The target was a protein from leotiomyceta fungi, listed under the name D-arabinitol, with the sequence: MPNITAHYANVADPDSVDDAIANIISKHGRIDNLVTSAGFTGNFDAISYPHDRIQRLWGVVVDGTYLFATRVARHLIERQAAGNMVPIGNMSGSIVNIPQPQAPYNAAKAAVSHLAASLALEWARHRIRVNCISPGYILTALASKILDENPDLRKKWTSLIPVGSMGVPEDLMGPITFLLSNASRYVTGANLRVDGGYTLT

The starting binder was a nanobody (VHH) with the sequence: QVQLQESGGGLVQAGGSLRLSCAGSGRIYDLDVVAWFRQAPGKEREFVSSIRIDDGSAVYRDSVKGRFTIARDNAANAVYLQMNSLKPEDTAVYYCAAIGPRSNLDYWGQGTQVTVSS

Co-folded model of the target and the binder:
């Protein structure tokens, strides 16, 4: 597509983020909206979680969200332009998953939703809205193929989801589009759960 | 973070055997399912076999039942695919894949070539 470009950034590195944003602006002229979803996880007992892995995880998830959001906000404010941002959180920011030990990931995802609220307050006077989406279990193409061959496991995973099924990536597109559009012009600082009711029980 | 790496591929005569290995950089026993897929030239990637990490139960594609065996070794942090009675139709790149309890992320290896000559 002639209007799509790919750019590399180490999201935890301020200089890399600045370079990526400069390149995007050079190619497209401006940035109006932001969705941040960089992240990874790891399962280690809290007592023995390697410290350097914690630092990398928090740098990617928390610092990465912060660095991109503040740089795009600076660009918007300098242009005196409105903008919309959607940081992607996770249900793990609101609940503690079992059985896997992932305390640093859970902390990072809680931080993302609260960071969104804080930035929404600060930037309201600049017509910048910031709203977090917290997904639940979203079925990937790989997971779908594996679960088609493992129906007992599919039943186990869905048994805790009130709507009775896992989400699909398309279930996030509507909420993202809503939060980036004028349909949500009075919504800011929200943490929208998109999890089929999983975190209610 | 779990990263998957396959090994054990190669060239083998029809009727021969190969043993593929899928090793993880993190704890593979924190995953729910490890699976093997394969892709022949010009074909879509297809399911071959899977193993549930919790109880070791296995599922096989019909065309490989009785010839292929998937097994786990949690102490070695690995999953193996023993491929016996190989046929030219088994020629493909074999991929290790995994899903965890969160299922929001796909875990794939880079693939290992298996070539079965007639």
């Amino acid at each position: 597509m002639p209007n799509i470009t790919a750019h590399y950034a180490n999201v935890a590195d301020p200089d890399s983020v600045d370079d990526a944003i400069a390149n995007i602006i050079s190619k497209h002229g401006r940035i109006d909206n932001l969705v941040t979803s960089a992240g990874f996880t790891g399962n280690f007992d809290a007592i023995s979680y390697p410290h350097d892995r914690i630092q990398r995880l928090w740098g990617v998830v928390v610092d990465g969200t912060y660095l991109f959001a503040t740089r795009v906000a600076r660009h918007l404010i300098e242009r005196q332009a409105a903008g919309n941002m959607v940081p992607i959180g996770n249900m793990s920011g609101s609940i503690v998953n079992i059985p896997q030990p992932q305390a640093p990931y859970n902390a990072a995802k809680a931080a993302v939703s609260h960071l969104a609220a804080s930035l929404a307050l600060e930037w309201a006077r600049h017509r910048i809205r910031v709203n977090c989406i917290s997904p639940g279990y979203i079925l990937t193409a790989l997971a779908s193929k594996i679960l088609d061959e493992n129906p007992d496991l599919r039943k186990k995973w869905t048994s805790l989801i009130p709507v009775g099924s896992m989400g699909v990536p398309e279930d996030l597109m509507g909420p993202i589009t809503f939060l980036l559009s004028n349909a949500s012009r009075y919504v800011t600082g929200a943490n929208l759960r998109v999890d089929g009711g999983y975190t209610l029980t | 973070q779990v990263q998957l790496q396959e090994s054990g591929g190669g060239l083998v005569q029809a009727g021969g055997s190969l043993r593929l290995s899928c090793a993880g950089s993190g704890r593979i026993y924190d995953l729910d399912v490890v699976a093997w897929f394969r892709q022949a030239p010009g074909k879509e990637r297809e399911f071959v076999s899977s193993i549930r990490i919790d109880d070791g139960s296995a599922v096989y594609r019909d065309s490989v039942k009785g010839r292929f065996t998937i097994a786990r070794d949690n102490a070695a942090n690995a999953v193996y695919l023993q491929m016996n009675s190989l046929k030219p139709e088994d020629t493909a790149v074999y991929y290790c894949a995994a899903i965890g309890p969160r299922s929001n992320l796909d875990y794939w290896g880079q693939g290992t070539q298996v070539t079965v000559s007639s």

The site combined a largely helical stretch of the target, from T140 to W157, with loops around N43, Q100 and Y137. The binder's CDR1, CDR2 and framework met the helices, while CDR3 reached both helices and loops. Residues are numbered sequentially along each chain, not by an antibody scheme. All structures and outcomes were computational predictions, and none was measured. Each trial edited the binder and was compared with the reference, the best design up to that point.

In the first trial, R52→E raised predicted affinity. In CDR2, R52 had rested on the target's L153, with its positive charge close to that of K156. Glutamate kept the packing and formed a salt bridge with the lysine. Replacing repulsion with attraction probably explained the gain, although hydrogen bonds were lost elsewhere. This design became the reference.

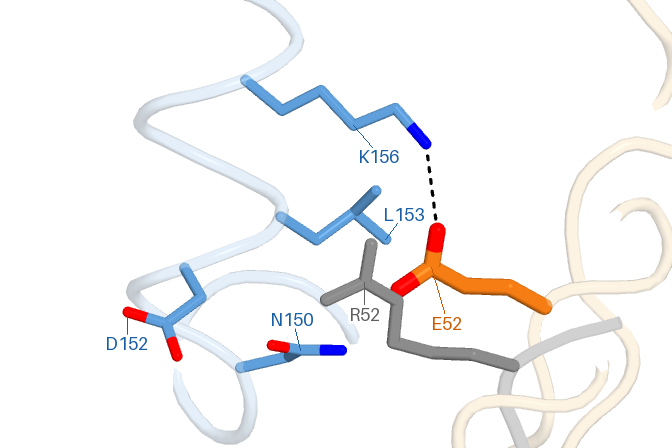
R52→E near the target's L153 and K156, with the old side chain in gray, the new one in orange and target residues in blue. Dashes in these pictures mark polar contacts in a single prediction; the text counts only contacts that most of the models share.

S57→K left predicted affinity about the same. This CDR2 serine had no steady contact, whereas lysine formed a salt bridge with the target's D152. The binder's R27 meanwhile lost its packing on the target's F44, perhaps offsetting any benefit. The edit was not kept.

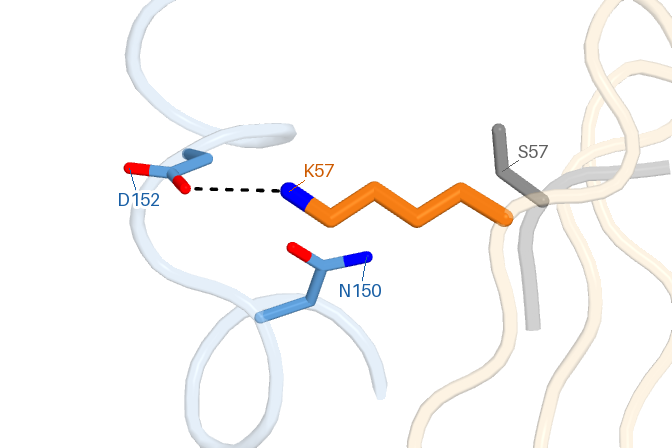
S57→K beside the target's N150 and D152.

V59→R + R102→E ranked lower and was discarded. V59 in CDR2 had lain against the target's N150, while R102 in CDR3 had packed on M91, N97 and Y137 and hydrogen-bonded to Q100. The variant could not be placed reliably, so its contacts offered no explanation.

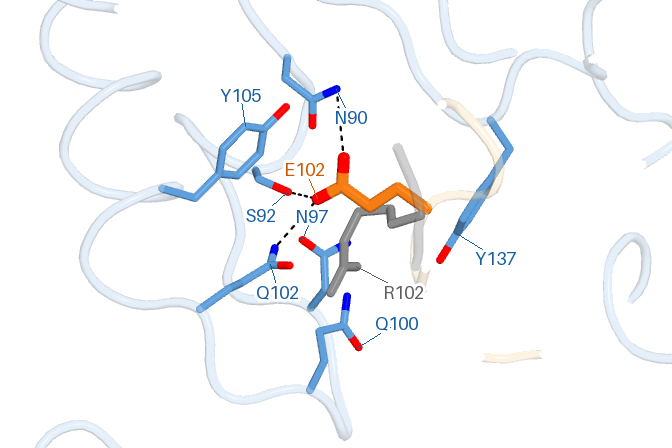
R102→E among the target's N90, N97, Q100 and Y137.

Predicted affinity fell sharply with A35→L + V59→D, and the reference stood. A35 in CDR1 had sat against the target's I146, where leucine may have been too bulky, and aspartate put a charge where V59 had met N150. With no dependable pose, neither edit could be singled out.

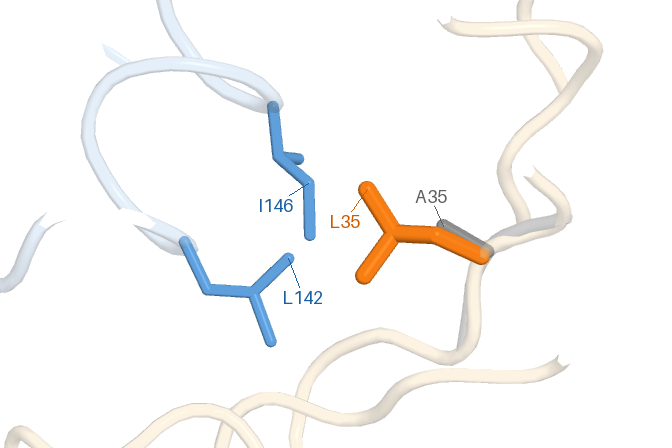
A35→L near the target's L142 and I146, with the variant laid onto the earlier pose.

V33→I + A97→D + R102→Y was computed to be highly unfavorable and was dropped. V33 in CDR1 had packed on the target's I146 and W157, and A97 in CDR3 on L142. A carboxylate against leucine could be costly, but R102 was also replaced, and the binder's position was too uncertain to separate these effects.

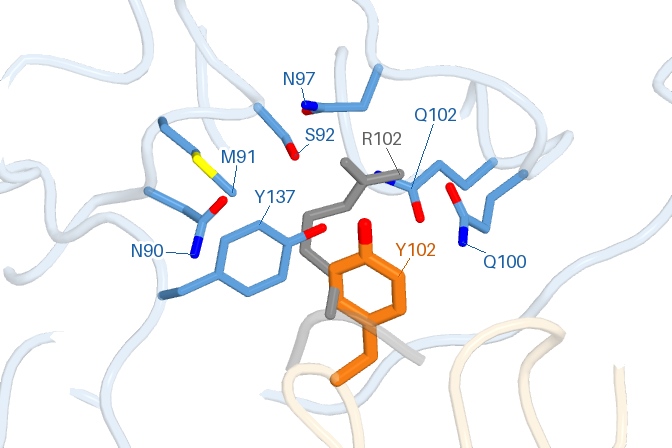
R102→Y near the target's M91, N97, Q100 and Y137, with the variant laid onto the earlier pose.

Y29→S + P101→M + S103→T was expected to enhance affinity and became the reference. In CDR3, P101 had only grazed the target, whereas the longer, flexible methionine packed on Y137 and W157. T103 kept the serine's contact with the target's T41 and added Y105. In CDR1, S29 made a backbone hydrogen bond to the target's N43, where tyrosine had made no lasting contact. Any of these could have contributed.

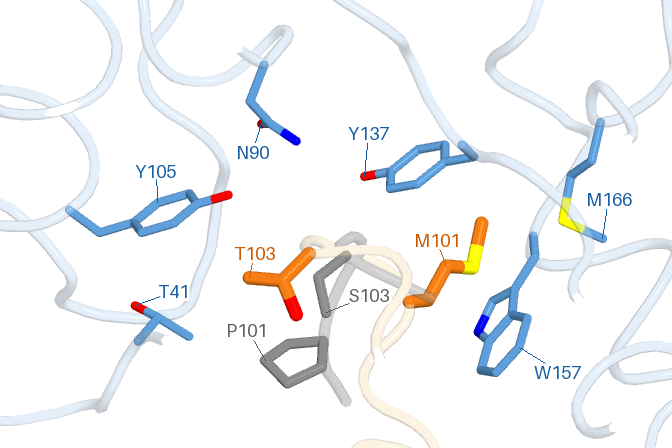
P101→M + S103→T near the target's T41, Y105, Y137 and W157, with the old binder laid onto the new pose.

With I99→A + M101→F, predicted affinity fell. I99 in CDR3 had spanned the target's L142, A143, I146 and W157, but alanine reached only L142 and A143. F101 gave up the target's Y137 and packed on A143, L147, L153, W157 and M166. That broader contact apparently did not repay the losses, and neither edit was retained.

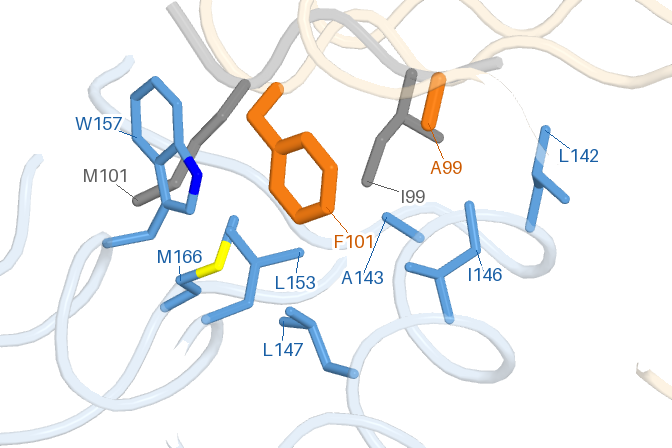
I99→A + M101→F against the target's L142, I146, W157 and M166.

L31→M + S57→K ranked higher and was carried forward. Neither position, in CDR1 and CDR2 respectively, touched the target steadily before or after, although the binder's R102 gained packing on the target's Y137. The lysine alone had made no difference on an earlier reference, and the contacts did not clearly account for this gain.

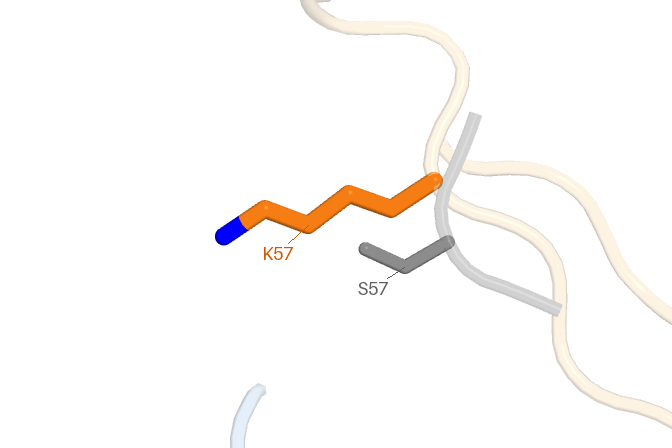
S57→K, with no target residue close enough to be drawn.

D30→Y + V33→I + V59→T was expected to reduce affinity greatly and was rejected. D30 in CDR1 had packed on the target's G42 and bonded to the backbone of N43. Tyrosine spread over the target's N43, F44, D45 and P101, while I33 added L153 and T59 gained a hydrogen bond to N150. The binder's S29 lost its bond to N43, but on the whole the richer contacts left the decline unexplained.

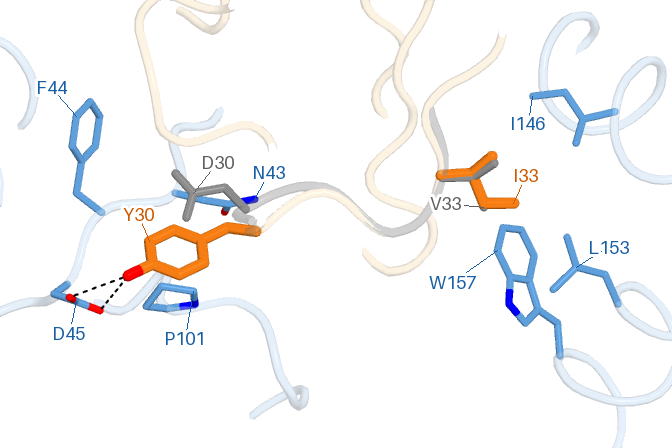
D30→Y + V33→I near the target's N43, F44, I146 and W157, with the old binder laid onto the new pose.

D30→R + A97→D + L105→Y also ranked far lower and was set aside. R30 packed on the target's N43 and P101 without the aspartate's backbone bond, and D97 placed a charge against L142. In CDR3, Y105 kept the leucine's contact with the target's F40 and added T41 and a bond to the G39 backbone. The lost bond and the poorly matched charge were both plausible causes.

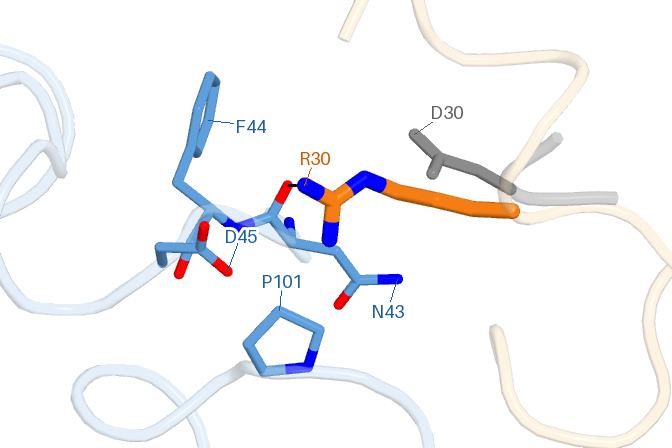
D30→R near the target's N43 and P101, with the old binder laid onto the new pose.

D55→N + R102→E was computed to be unfavorable, leaving the reference unchanged. In CDR2, D55 had no steady partner, and asparagine merely brushed the target's K156. E102 kept the side-chain bond to the target's Q100 but lost the arginine's packing on it and the backbone bond to N90. The shorter glutamate may have fitted this pocket less well in this design.

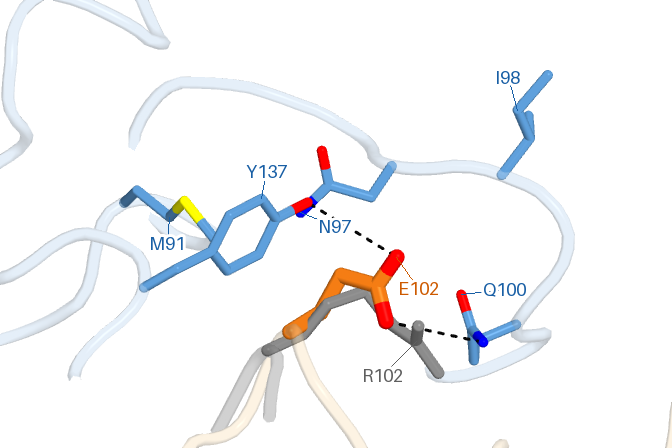
R102→E among the target's M91, N97, Q100 and Y137.

Predicted affinity dropped steeply with D30→L + I99→T + L105→F, which was not kept. L30 lacked the bond to the target's N43, and the smaller, more polar T99 retained only W157. The pose shifted, and F105 lay on the target's A143 and I146, whereas leucine had met F40. Weakened anchoring at positions 30 and 99 may have let the binder slide.

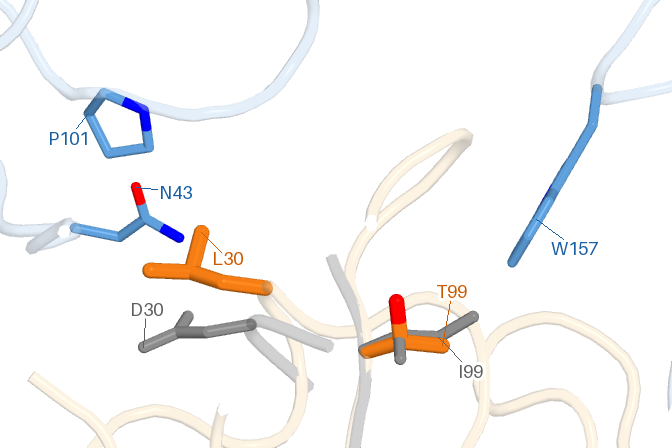
D30→L + I99→T near the target's N43, P101 and W157, with the old binder laid onto the new pose.

G26→D + N104→Q ranked about level with the reference, which was retained. D26 in CDR1 formed salt bridges with the target's R53 and R56, where glycine had no steady contact. In CDR3, Q104 kept the asparagine's bond to the target's G136 backbone but traded the bond to I138 for one to N90. With contacts also lost elsewhere, gains and losses may have cancelled.

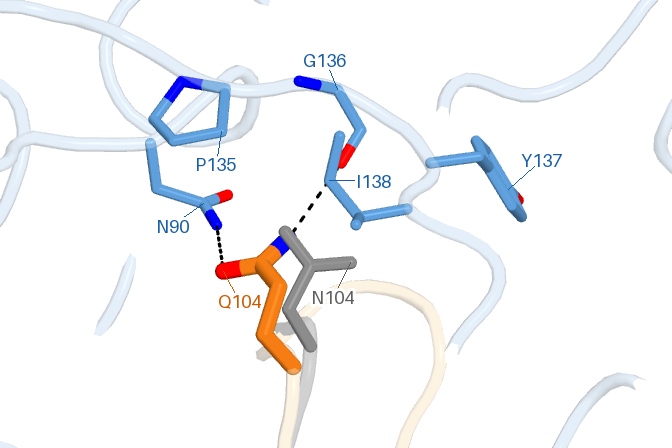
N104→Q beside the target's N90, G136 and I138.

D55→N alone had no appreciable effect on predicted affinity and was not adopted. Asparagine again just skimmed the target's K156, at a position that had offered no steady contact. This pointed to R102→E as the cause of the decline when the two were paired on the same reference.

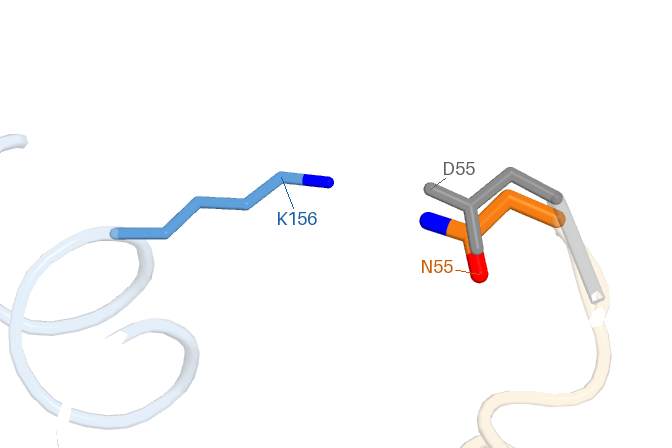
D55→N near the target's K156.

V59→R + G100→S + R102→E raised predicted affinity and became the reference. R59 exchanged the valine's packing on the target's E149 and N150 for a bond to the E149 backbone. S100 in CDR3 lightly touched the target's T41, where glycine had no steady contact. E102 kept the backbone bond to the target's N90 and hydrogen-bonded to S92, N97, Q100 and Q102, a network well suited to a carboxylate. The edits at 59 and 102 had ranked lower together on an earlier reference, so S100 or the intervening edits may have allowed the glutamate to settle differently.

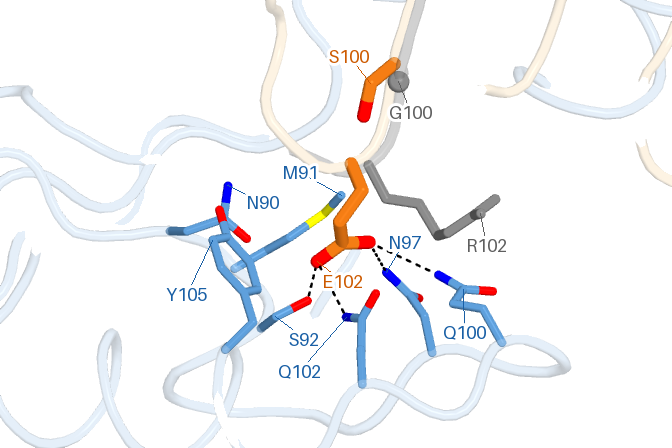
R102→E + G100→S near the target's N90, S92, N97, Q100 and Q102.

This design was the best overall, ranking far above the start with a confidently modelled interface. It carried Y29→S + L31→M + R52→E + S57→K + V59→R + G100→S + P101→M + R102→E + S103→T, giving the sequence: QVQLQESGGGLVQAGGSLRLSCAGSGRISDMDVVAWFRQAPGKEREFVSSIEIDDGKARYRDSVKGRFTIARDNAANAVYLQMNSLKPEDTAVYYCAAISMETNLDYWGQGTQVTVSS

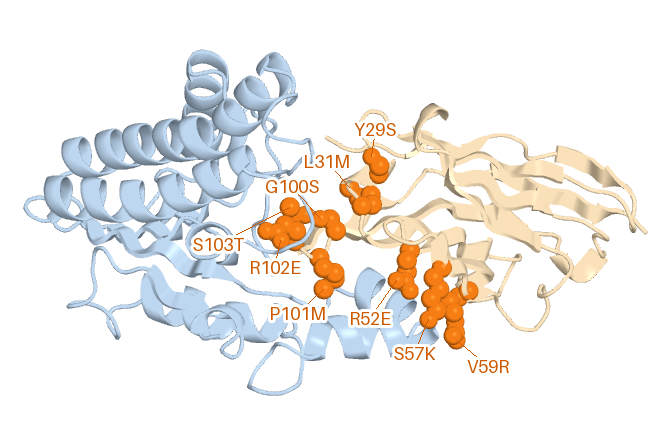
The final complex, with the target in pale blue, the binder in pale orange and the side chains that differ from the start as orange spheres.

The predictions favored nonpolar cover for the target's L142, I146 and W157, supplied by the binder's V33, A35, F37, A97, I99 and W108, with M101 extending onto the target's Y137. Near the target's K156 they preferred glutamate to arginine at binder position 52, although D54 held that salt bridge in the final model. The target's loops were met by hydrogen-bonding residues: the binder's D30 at N43, N104 at G136 and I138, and D106 at T140. Glutamate at 102 was favored only in the final combination, where it engaged the target's polar pocket around N97.

The predictions argued against enlarging V33 or A35, charging A97, shrinking I99 and replacing D30 with a larger residue, though each was tested only alongside other edits. Added contacts and peripheral salt bridges did not in themselves ensure higher predicted affinity.